User: The target is a TrmB family transcriptional regulator from Nocardia, possibly just one domain of it: MAFAEPEAKVLGALSTLDPSQALTARQLCRAIRLPENSIHRVLLRFSRTGLAMSTLQGPARWRCTDCGRLAITRPVYSDYVRTRP

The starting binder is a nanobody: QVQLQESGGGLVQAGGSLRLSCAASGRTSIIGAVGWFRQAPGKEREFVATVNSLYGITVYADFVKGRFTLSRDNAKNMVYLQMNSLKPEDTAVYYCGATESNRLRTAASEYAYWGQGTQVTVSS

Folding the sequences together gives this model.
């Protein structure tokens, strides 16, 4: 599956989280500087395709799934998951 | 390779504020994330907040609940922890730690570089 740049940024950011942590769409907006509506559309697509999931209570908080982490760790996406010197 | 130095600790009354600073030096380009931890007497080092270099994402321990704000000045290799609405239970030695991974780890064992700590004491 090939990701567009907004998709790679969202999933890349989520993949840096500890398993106990999750982010709201607003927090993602601040981190990757994309419009919140665009982030919501990406997150909903990832939910349907099993790459991300949200909390059930309160404002939705998002994390990537194991499938999502595997997908974003392919070499073509390395810039979205690693910091290089 | 990486040296960390905390500052800004001290004695403050409950409800007060302090700003802690963590200065990084040495091979700072290898730093992927910087976190704040605290250790009260008789307790293990407890996660407070962390930020990664790649996205600038911050995550906080649940007990923070909006009272603390972590921020960065990348040009100066500084990370700050603004602590507001301090409570006596916040009394601890605060440590900054750094790791080469951009993962936002909450366990102290994941951090390879540490400062010497700065004491924060909150009186009632």
């Amino acid at each position: 599956m090939a990701f567009a740049e907004p998709e790679a940024k969202v999933l890349g950011a989520l993949s840096t989280l500890d398993p106990s942590q999750a982010l709201t769409a607003r927090q993602l907006c601040r981190a990757i500087r994309l419009p919140e509506n665009s982030i919501h559309r990406v997150l909903l697509r990832f939910s349907r395709t099993g790459l991300a999931m949200s909390t059930l209570q309160g404002p939705a908080r998002w994390r990537c799934t194991d499938c999502g982490r595997l997908a974003i760790t392919r070499p073509v996406y390395s810039d979205y998951v690693r910091t290089r010197p | 390779q990486v040296q960390l130095q905390e500052s800004g600790g001290g004695l403050v009354q409950a409800g007060g504020s302090l700003r802690l600073s963590c200065a990084a030096s040495g091979r700072t380009s290898i730093i992927g994330a910087v976190g704040w931890f605290r250790q009260a007497p008789g307790k293990e080092r407890e996660f407070v907040a962390t930020v990664n270099s790649l996205y600038g994402i911050t995550v906080y321990a649940d007990f923070v609940k909006g009272r603390f704000t972590l921020s960065r000045d990348n040009a100066k290799n500084m990370v700050y922890l603004q602590m507001n609405s301090l409570k006596p239970e916040d009394t601890a030695v605060y440590y900054c730690g750094a790791t080469e991974s951009n993962r936002l780890r909450t366990a102290a064992s994941e951090y390879a570089y540490w400062g010497q700590g700065t004491q924060v004491t909150v009186s009632s």

Where does it sit?

Advisor: It lies against the target's helical residues Gly12, Ala13, Thr16, Ala31 and Ile32, the loop residues Leu17, Gln21 and Leu23, and a C-terminal stretch around Tyr80. Numbering runs sequentially along each chain, with no antibody scheme. All structures and binding outcomes here are computed predictions, not assay results.

User: What does L54N in the binder do to binding?

Advisor: It is predicted to weaken binding. Leu54, in CDR2, rests against the target's Val81 and Arg82, whereas asparagine only grazes Tyr80 and Arg82. The binder's Leu104 gains a backbone hydrogen bond to target Gln21, but that apparently cannot replace the nonpolar packing. The starting design remains the baseline.

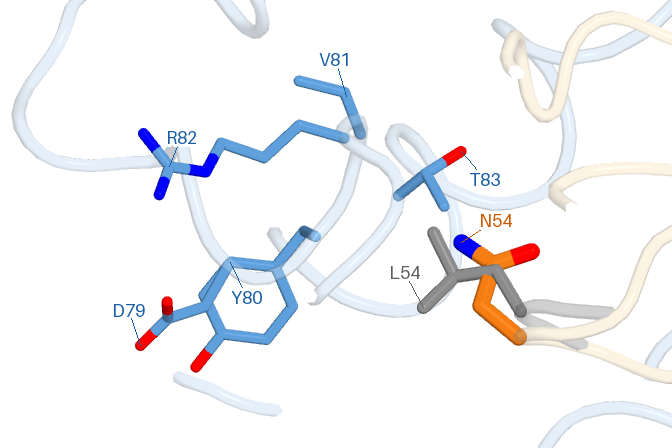
L54N beside target Asp79 to Thr83, with the old side chain gray, the new one orange and target residues blue. In every panel, a dashed line is a polar contact in that particular model; the text follows the consensus of the predictions, so the two can differ.

User: Does E110A reduce the binder's affinity for the target?

Advisor: No, predicted affinity increases, and this mutant becomes the baseline. Neither glutamate nor alanine at this CDR3 position makes lasting contact with the target. The binder's Asn102 gains a hydrogen bond to target Thr83, so the effect may be indirect, through how the loop settles.

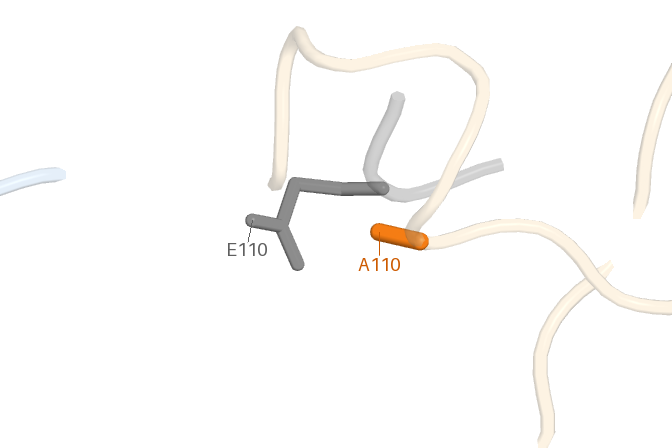
E110A, with no target residue near enough to draw.

User: I57Q and the baseline bind about equally. True or false?

Advisor: False; the mutant is predicted to bind far worse and is dropped. Ile57, in CDR2, sits on a nonpolar patch formed by the target's Ala13, Leu23 and Ala31. With glutamine, no reliable pose emerges, plausibly because that patch offers a polar amide few partners.

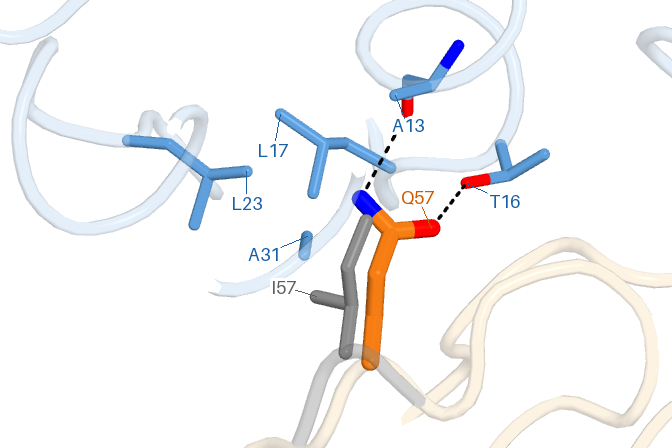
I57Q among target Ala13, Thr16, Leu17, Leu23 and Ala31.

User: How would Y55V change the binder's engagement with the target?

Advisor: Modelled engagement weakens sharply, so Tyr55 stays. This CDR2 residue lies against the target's Gly12, Ala13, Thr16, Ile32 and Tyr80, and hydrogen-bonds to the Tyr80 backbone. The valine mutant cannot be placed with confidence. Its short side chain probably cannot span this pocket, and it has no hydrogen-bonding group.

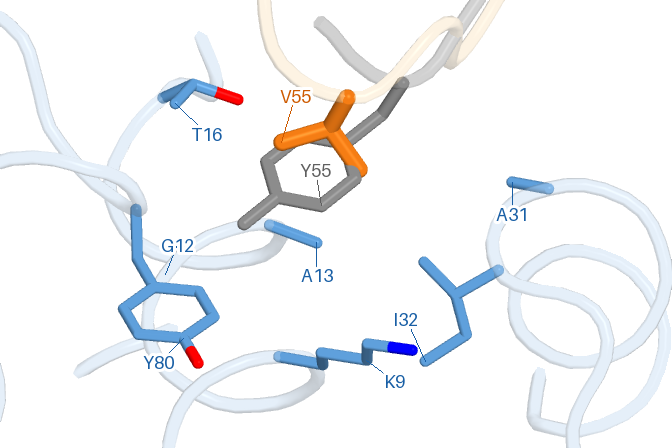
Y55V with target Gly12, Ala13, Thr16, Ile32 and Tyr80.

User: What does V59S do to the strength of the complex?

Advisor: It strengthens the predicted complex and joins E110A in the baseline. Val59, in CDR2, leans on target Gln21, which serine only brushes. However, the binder's Thr58 gains a backbone hydrogen bond to Gln21, and its Ile57 now reaches target Leu17. The smaller side chain may let this strand settle closer.

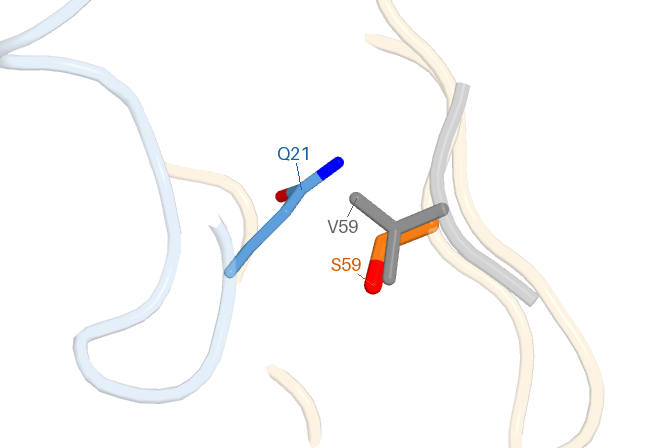
V59S next to target Gln21.

User: What effect does L54Q have on binding?

Advisor: Computed binding is much weaker, and the baseline keeps leucine. Glutamine trades packing on the target's Tyr80, Val81 and Arg82 for a hydrogen bond to the Asp79 backbone. Other contacts shift too: the binder's Ser29 and Asn102 form backbone hydrogen bonds with target Arg82, while Asn102 loses its bond to Thr83. Both amides fare worse than leucine, suggesting that this spot needs nonpolar packing.

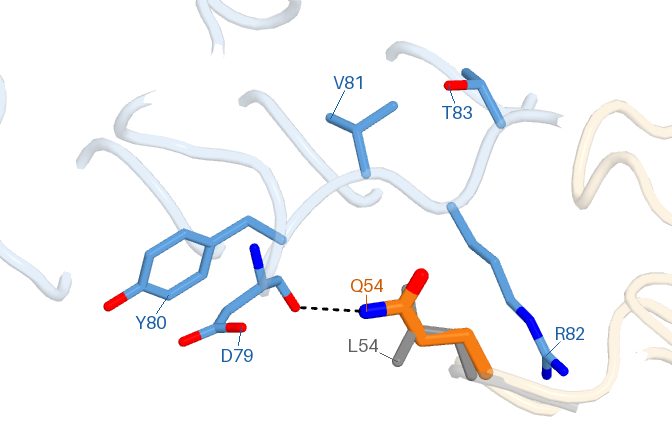
L54Q beside target Asp79 to Thr83.

User: Does Y55N lower affinity?

Advisor: Yes, expected affinity falls steeply, and the change is discarded. Tyrosine's packing and its bond to the target's Tyr80 backbone give way to a complex with no trustworthy pose. Asparagine can donate a hydrogen bond, but it probably lacks the reach and broad surface of the ring.

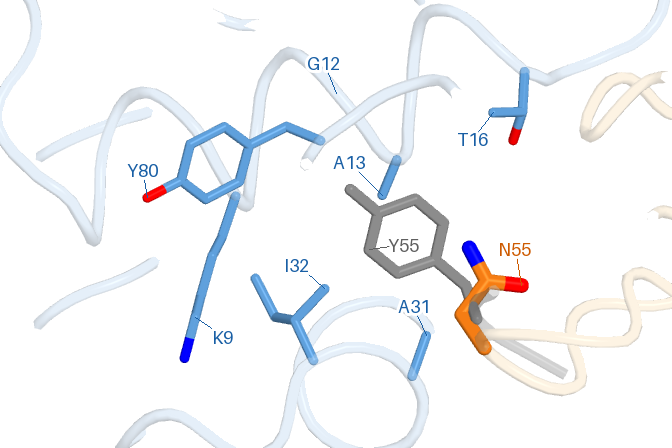
Y55N laid onto the earlier design's pose, with target Gly12, Ala13, Thr16, Ile32 and Tyr80.

User: Suppose I claim S29I binds about as well as the baseline. Is that true?

Advisor: No, it is predicted to bind better, and it becomes the baseline alongside E110A and V59S. Ser29, in CDR1, only skims the target's Thr83 and Arg84, and isoleucine has no persistent target contact. The binder's Ser53 gains a hydrogen bond to target Thr83, which may help, though the contacts do not show why it forms.

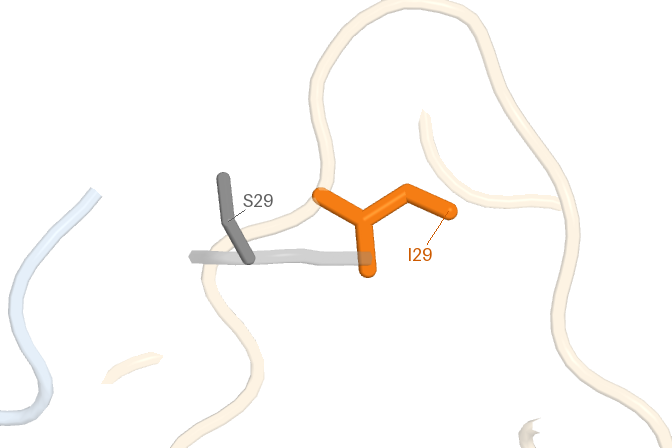
S29I with the old binder laid onto the new pose and no target residue near enough to draw.

User: How would S53L affect engagement?

Advisor: It greatly weakens predicted engagement, so serine stays. Ser53, in CDR2, hydrogen-bonds to target Thr83, while leucine finds no stable contact. The binder's Asn102 picks up target Val81, but its Ile57 loses Leu17 and its Leu104 loses packing on Thr16. A small polar side chain seems to suit the threonine neighbour, and extra bulk may unsettle the wider interface.

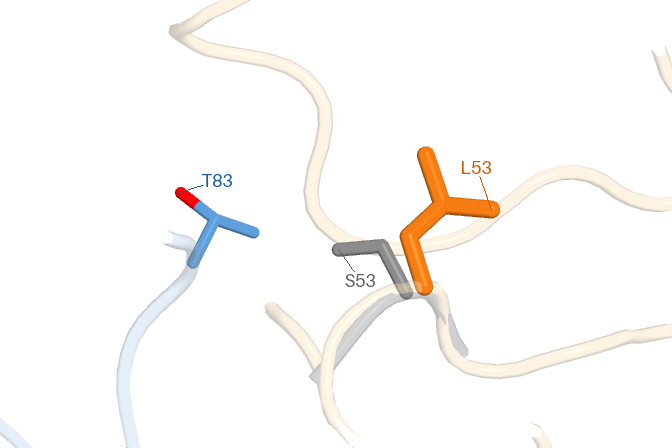
S53L next to target Thr83.

User: What happens to the strength of the complex with N102Q?

Advisor: Nothing notable in the prediction, and the baseline stands. Asn102, in CDR3, hydrogen-bonds to target Thr83. Glutamine preserves that bond and adds packing on target Thr16, so either amide appears to serve.

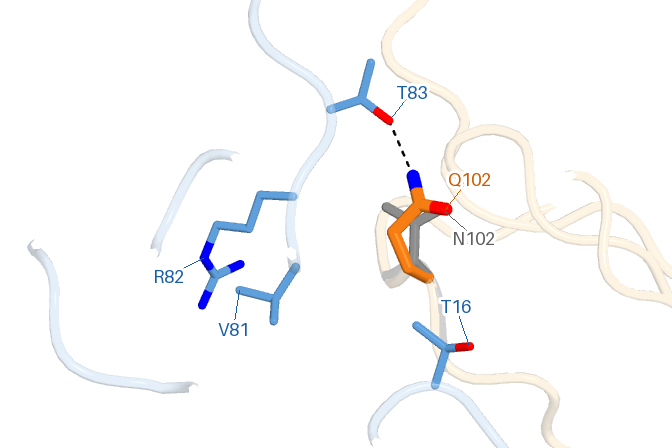
N102Q among target Thr16, Val81, Arg82 and Thr83.

User: What does Y55F do to binding?

Advisor: Predicted binding weakens greatly, and the change is not kept. Phenylalanine still contacts the target's Gly12, Ala13, Thr16 and Ile32, but loses both the packing on Tyr80 and the bond to its backbone. Only the hydroxyl has been removed, so a ring alone seems insufficient. The hydroxyl likely ties the binder to the target's C-terminal stretch.

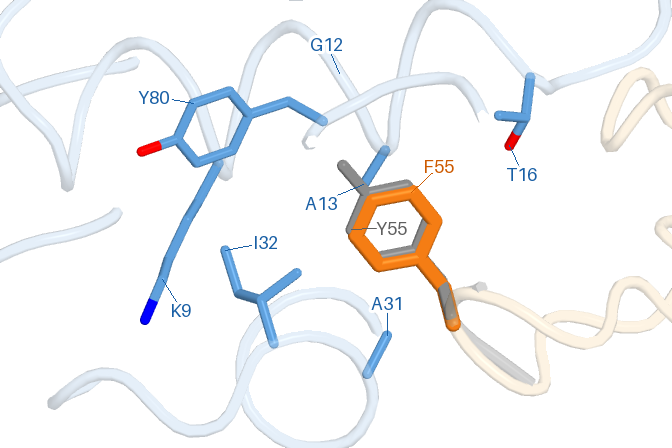
Y55F with target Gly12, Ala13, Thr16, Ile32 and Tyr80.

User: Does L104Y reduce affinity?

Advisor: Yes, modelled affinity drops a long way, so leucine stays. Leu104, in CDR3, packs against the target's Thr16 and Leu17 and shares a backbone-to-backbone hydrogen bond with Thr16. Tyrosine gives these up and rests on target Pro19. New contacts appear with the target's Asp18 and Thr83, but the binder's Ser53 and Asn102 both lose their bonds to Thr83. The ring may be too bulky for leucine's place.

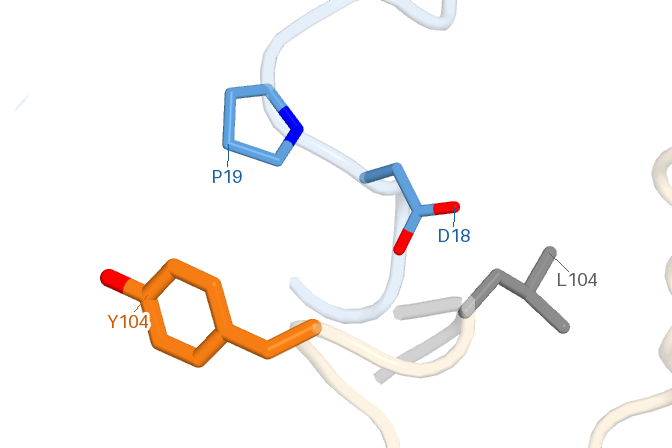
L104Y near target Asp18 and Pro19, with the old binder laid onto the new pose.

User: True or false: I31N and the baseline bind about equally?

Advisor: True, according to the prediction, and the baseline is unchanged. Ile31, in CDR1, makes only glancing contact with target Thr83. Asparagine packs against it and adds a hydrogen bond through the binder's backbone, while the binder's Leu104 loses packing on target Thr16. The gain and loss may offset each other.

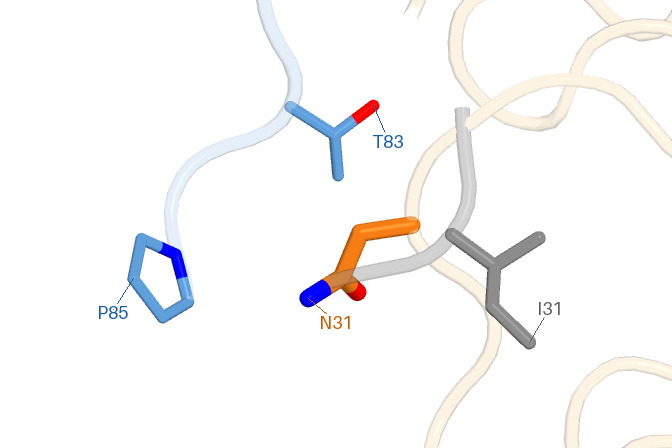
I31N near target Thr83 and Pro85.

User: How would N102W alter engagement?

Advisor: Computed engagement is far weaker, and the change is set aside. Asparagine hydrogen-bonds to target Thr83, whereas the tryptophan mutant has no dependable pose. Its large, rigid ring probably fits poorly where an amide is comfortable.

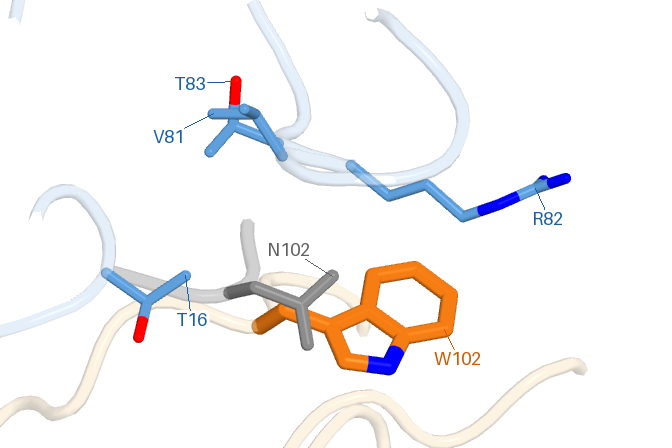
N102W among target Thr16, Val81, Arg82 and Thr83.

User: What does the reversal S59V do to the strength of the complex?

Advisor: Predicted strength holds steady, so serine stays. Valine again leans on target Gln21, and the binder's Leu104 gains a backbone hydrogen bond to it. Meanwhile the binder's Thr58 loses its bond to Gln21, and Ile57 loses target Leu17. Serine's earlier advantage does not reappear with Ile29 present, so it may depend on context.

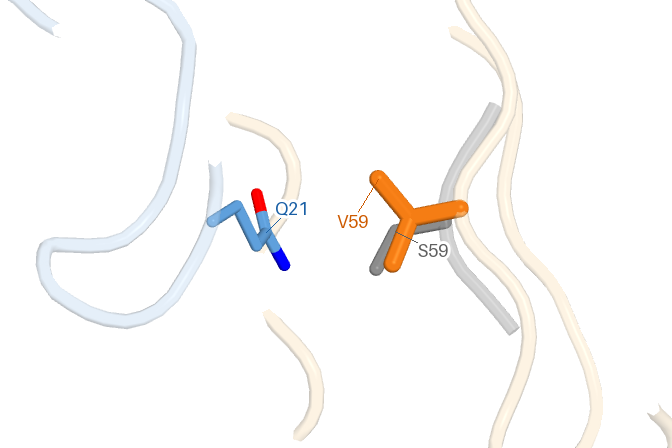
S59V next to target Gln21.

User: What does I57L mean for binding?

Advisor: Binding is expected to stay about level, and the baseline keeps isoleucine. Leucine still covers the target's Ala13, Leu23 and Ala31, though it misses Leu17, and the binder's Leu104 loses packing on target Thr16. Given the glutamine result, nonpolar character seems more important here than the exact branching.

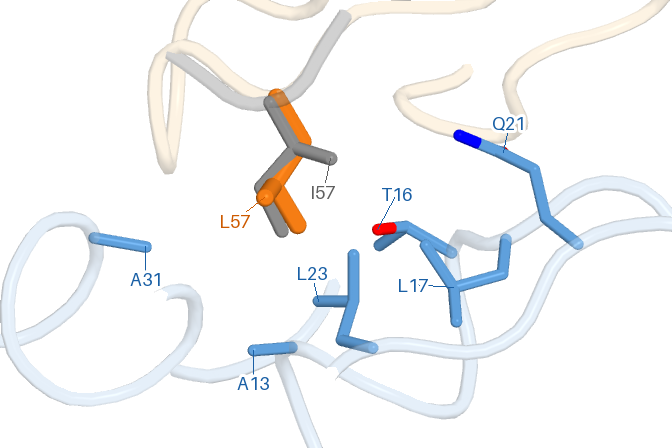
I57L among target Ala13, Leu17, Leu23 and Ala31.

User: Does Y55W cost the binder affinity?

Advisor: No, predicted affinity seems steady, and tyrosine remains. Tryptophan keeps contact with the target's Gly12, Ala13, Ile32 and Tyr80, exchanging Thr16 for Lys9. It also retains the bond to the Tyr80 backbone, presumably through its ring NH. Taken with valine, asparagine and phenylalanine, this suggests the pocket needs both a large ring and a hydrogen-bond donor.

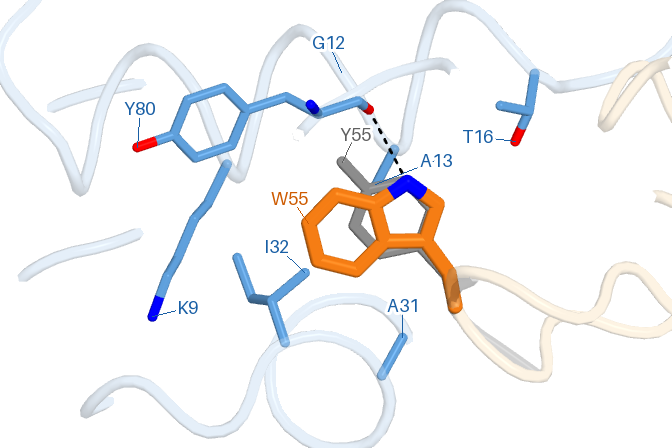
Y55W with target Lys9, Gly12, Ala13, Thr16, Ile32 and Tyr80.

User: N102L binds about as well as the baseline. True or false?

Advisor: False; its predicted binding is far worse, and it is not carried forward. Leucine packs on the target's Thr16, Val81 and Arg82 but cannot hydrogen-bond to Thr83. The binder's Ile30 gains target Arg84, while its Leu54 loses Arg82 and its Leu104 loses packing on Thr16 and Leu17. Of the side chains tried here, only the amides hold up, probably because they supply the bond to Thr83.

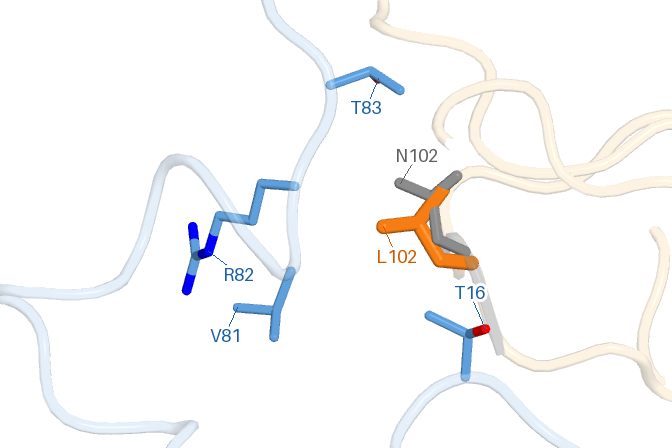
N102L among target Thr16, Val81, Arg82 and Thr83.

User: Which design comes out best, and what does this target want?

Advisor: The best carries S29I+V59S+E110A and has a confidently modelled interface, with predicted binding far better than the start. Its sequence is: QVQLQESGGGLVQAGGSLRLSCAASGRTIIIGAVGWFRQAPGKEREFVATVNSLYGITSYADFVKGRFTLSRDNAKNMVYLQMNSLKPEDTAVYYCGATESNRLRTAASAYAYWGQGTQVTVSS

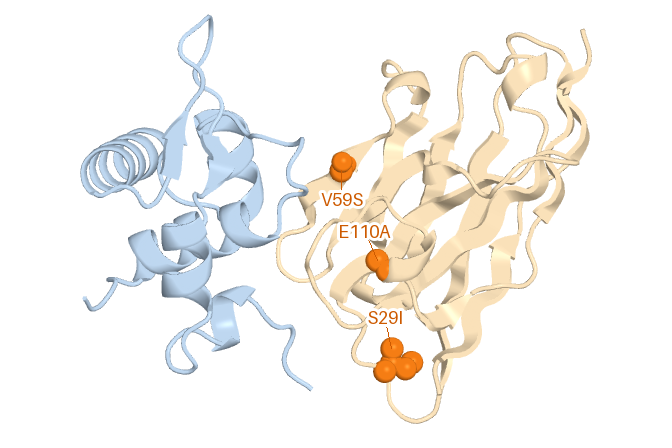
The whole final complex, with the target pale blue, the binder pale orange and side chains that differ from the start as orange spheres.

None of the three retained side chains makes substantial target contact, so their benefit seems indirect. CDR2 and CDR3 carry most of the interface.

The predictions favor a ring with a hydrogen-bond donor, tyrosine or tryptophan, at binder position 55, reaching the target's Tyr80 backbone. They also favor nonpolar packing: leucine at 54 against target Tyr80 to Arg82, isoleucine or leucine at 57 on target Ala13, Leu23 and Ala31, and leucine at 104 on target Thr16 and Leu17. Target Thr83 is best served by polar partners, serine at binder position 53 and asparagine or glutamine at 102. The binder's Asn52 and Arg103 also contact target Thr16, but no mutant tests them.

Binder positions 31 and 59 look more forgiving. The predictions argue against amides at 54 or 57, a small side chain or a ring without a donor at 55, bulky nonpolar residues at 53 or 102, and tyrosine at 104.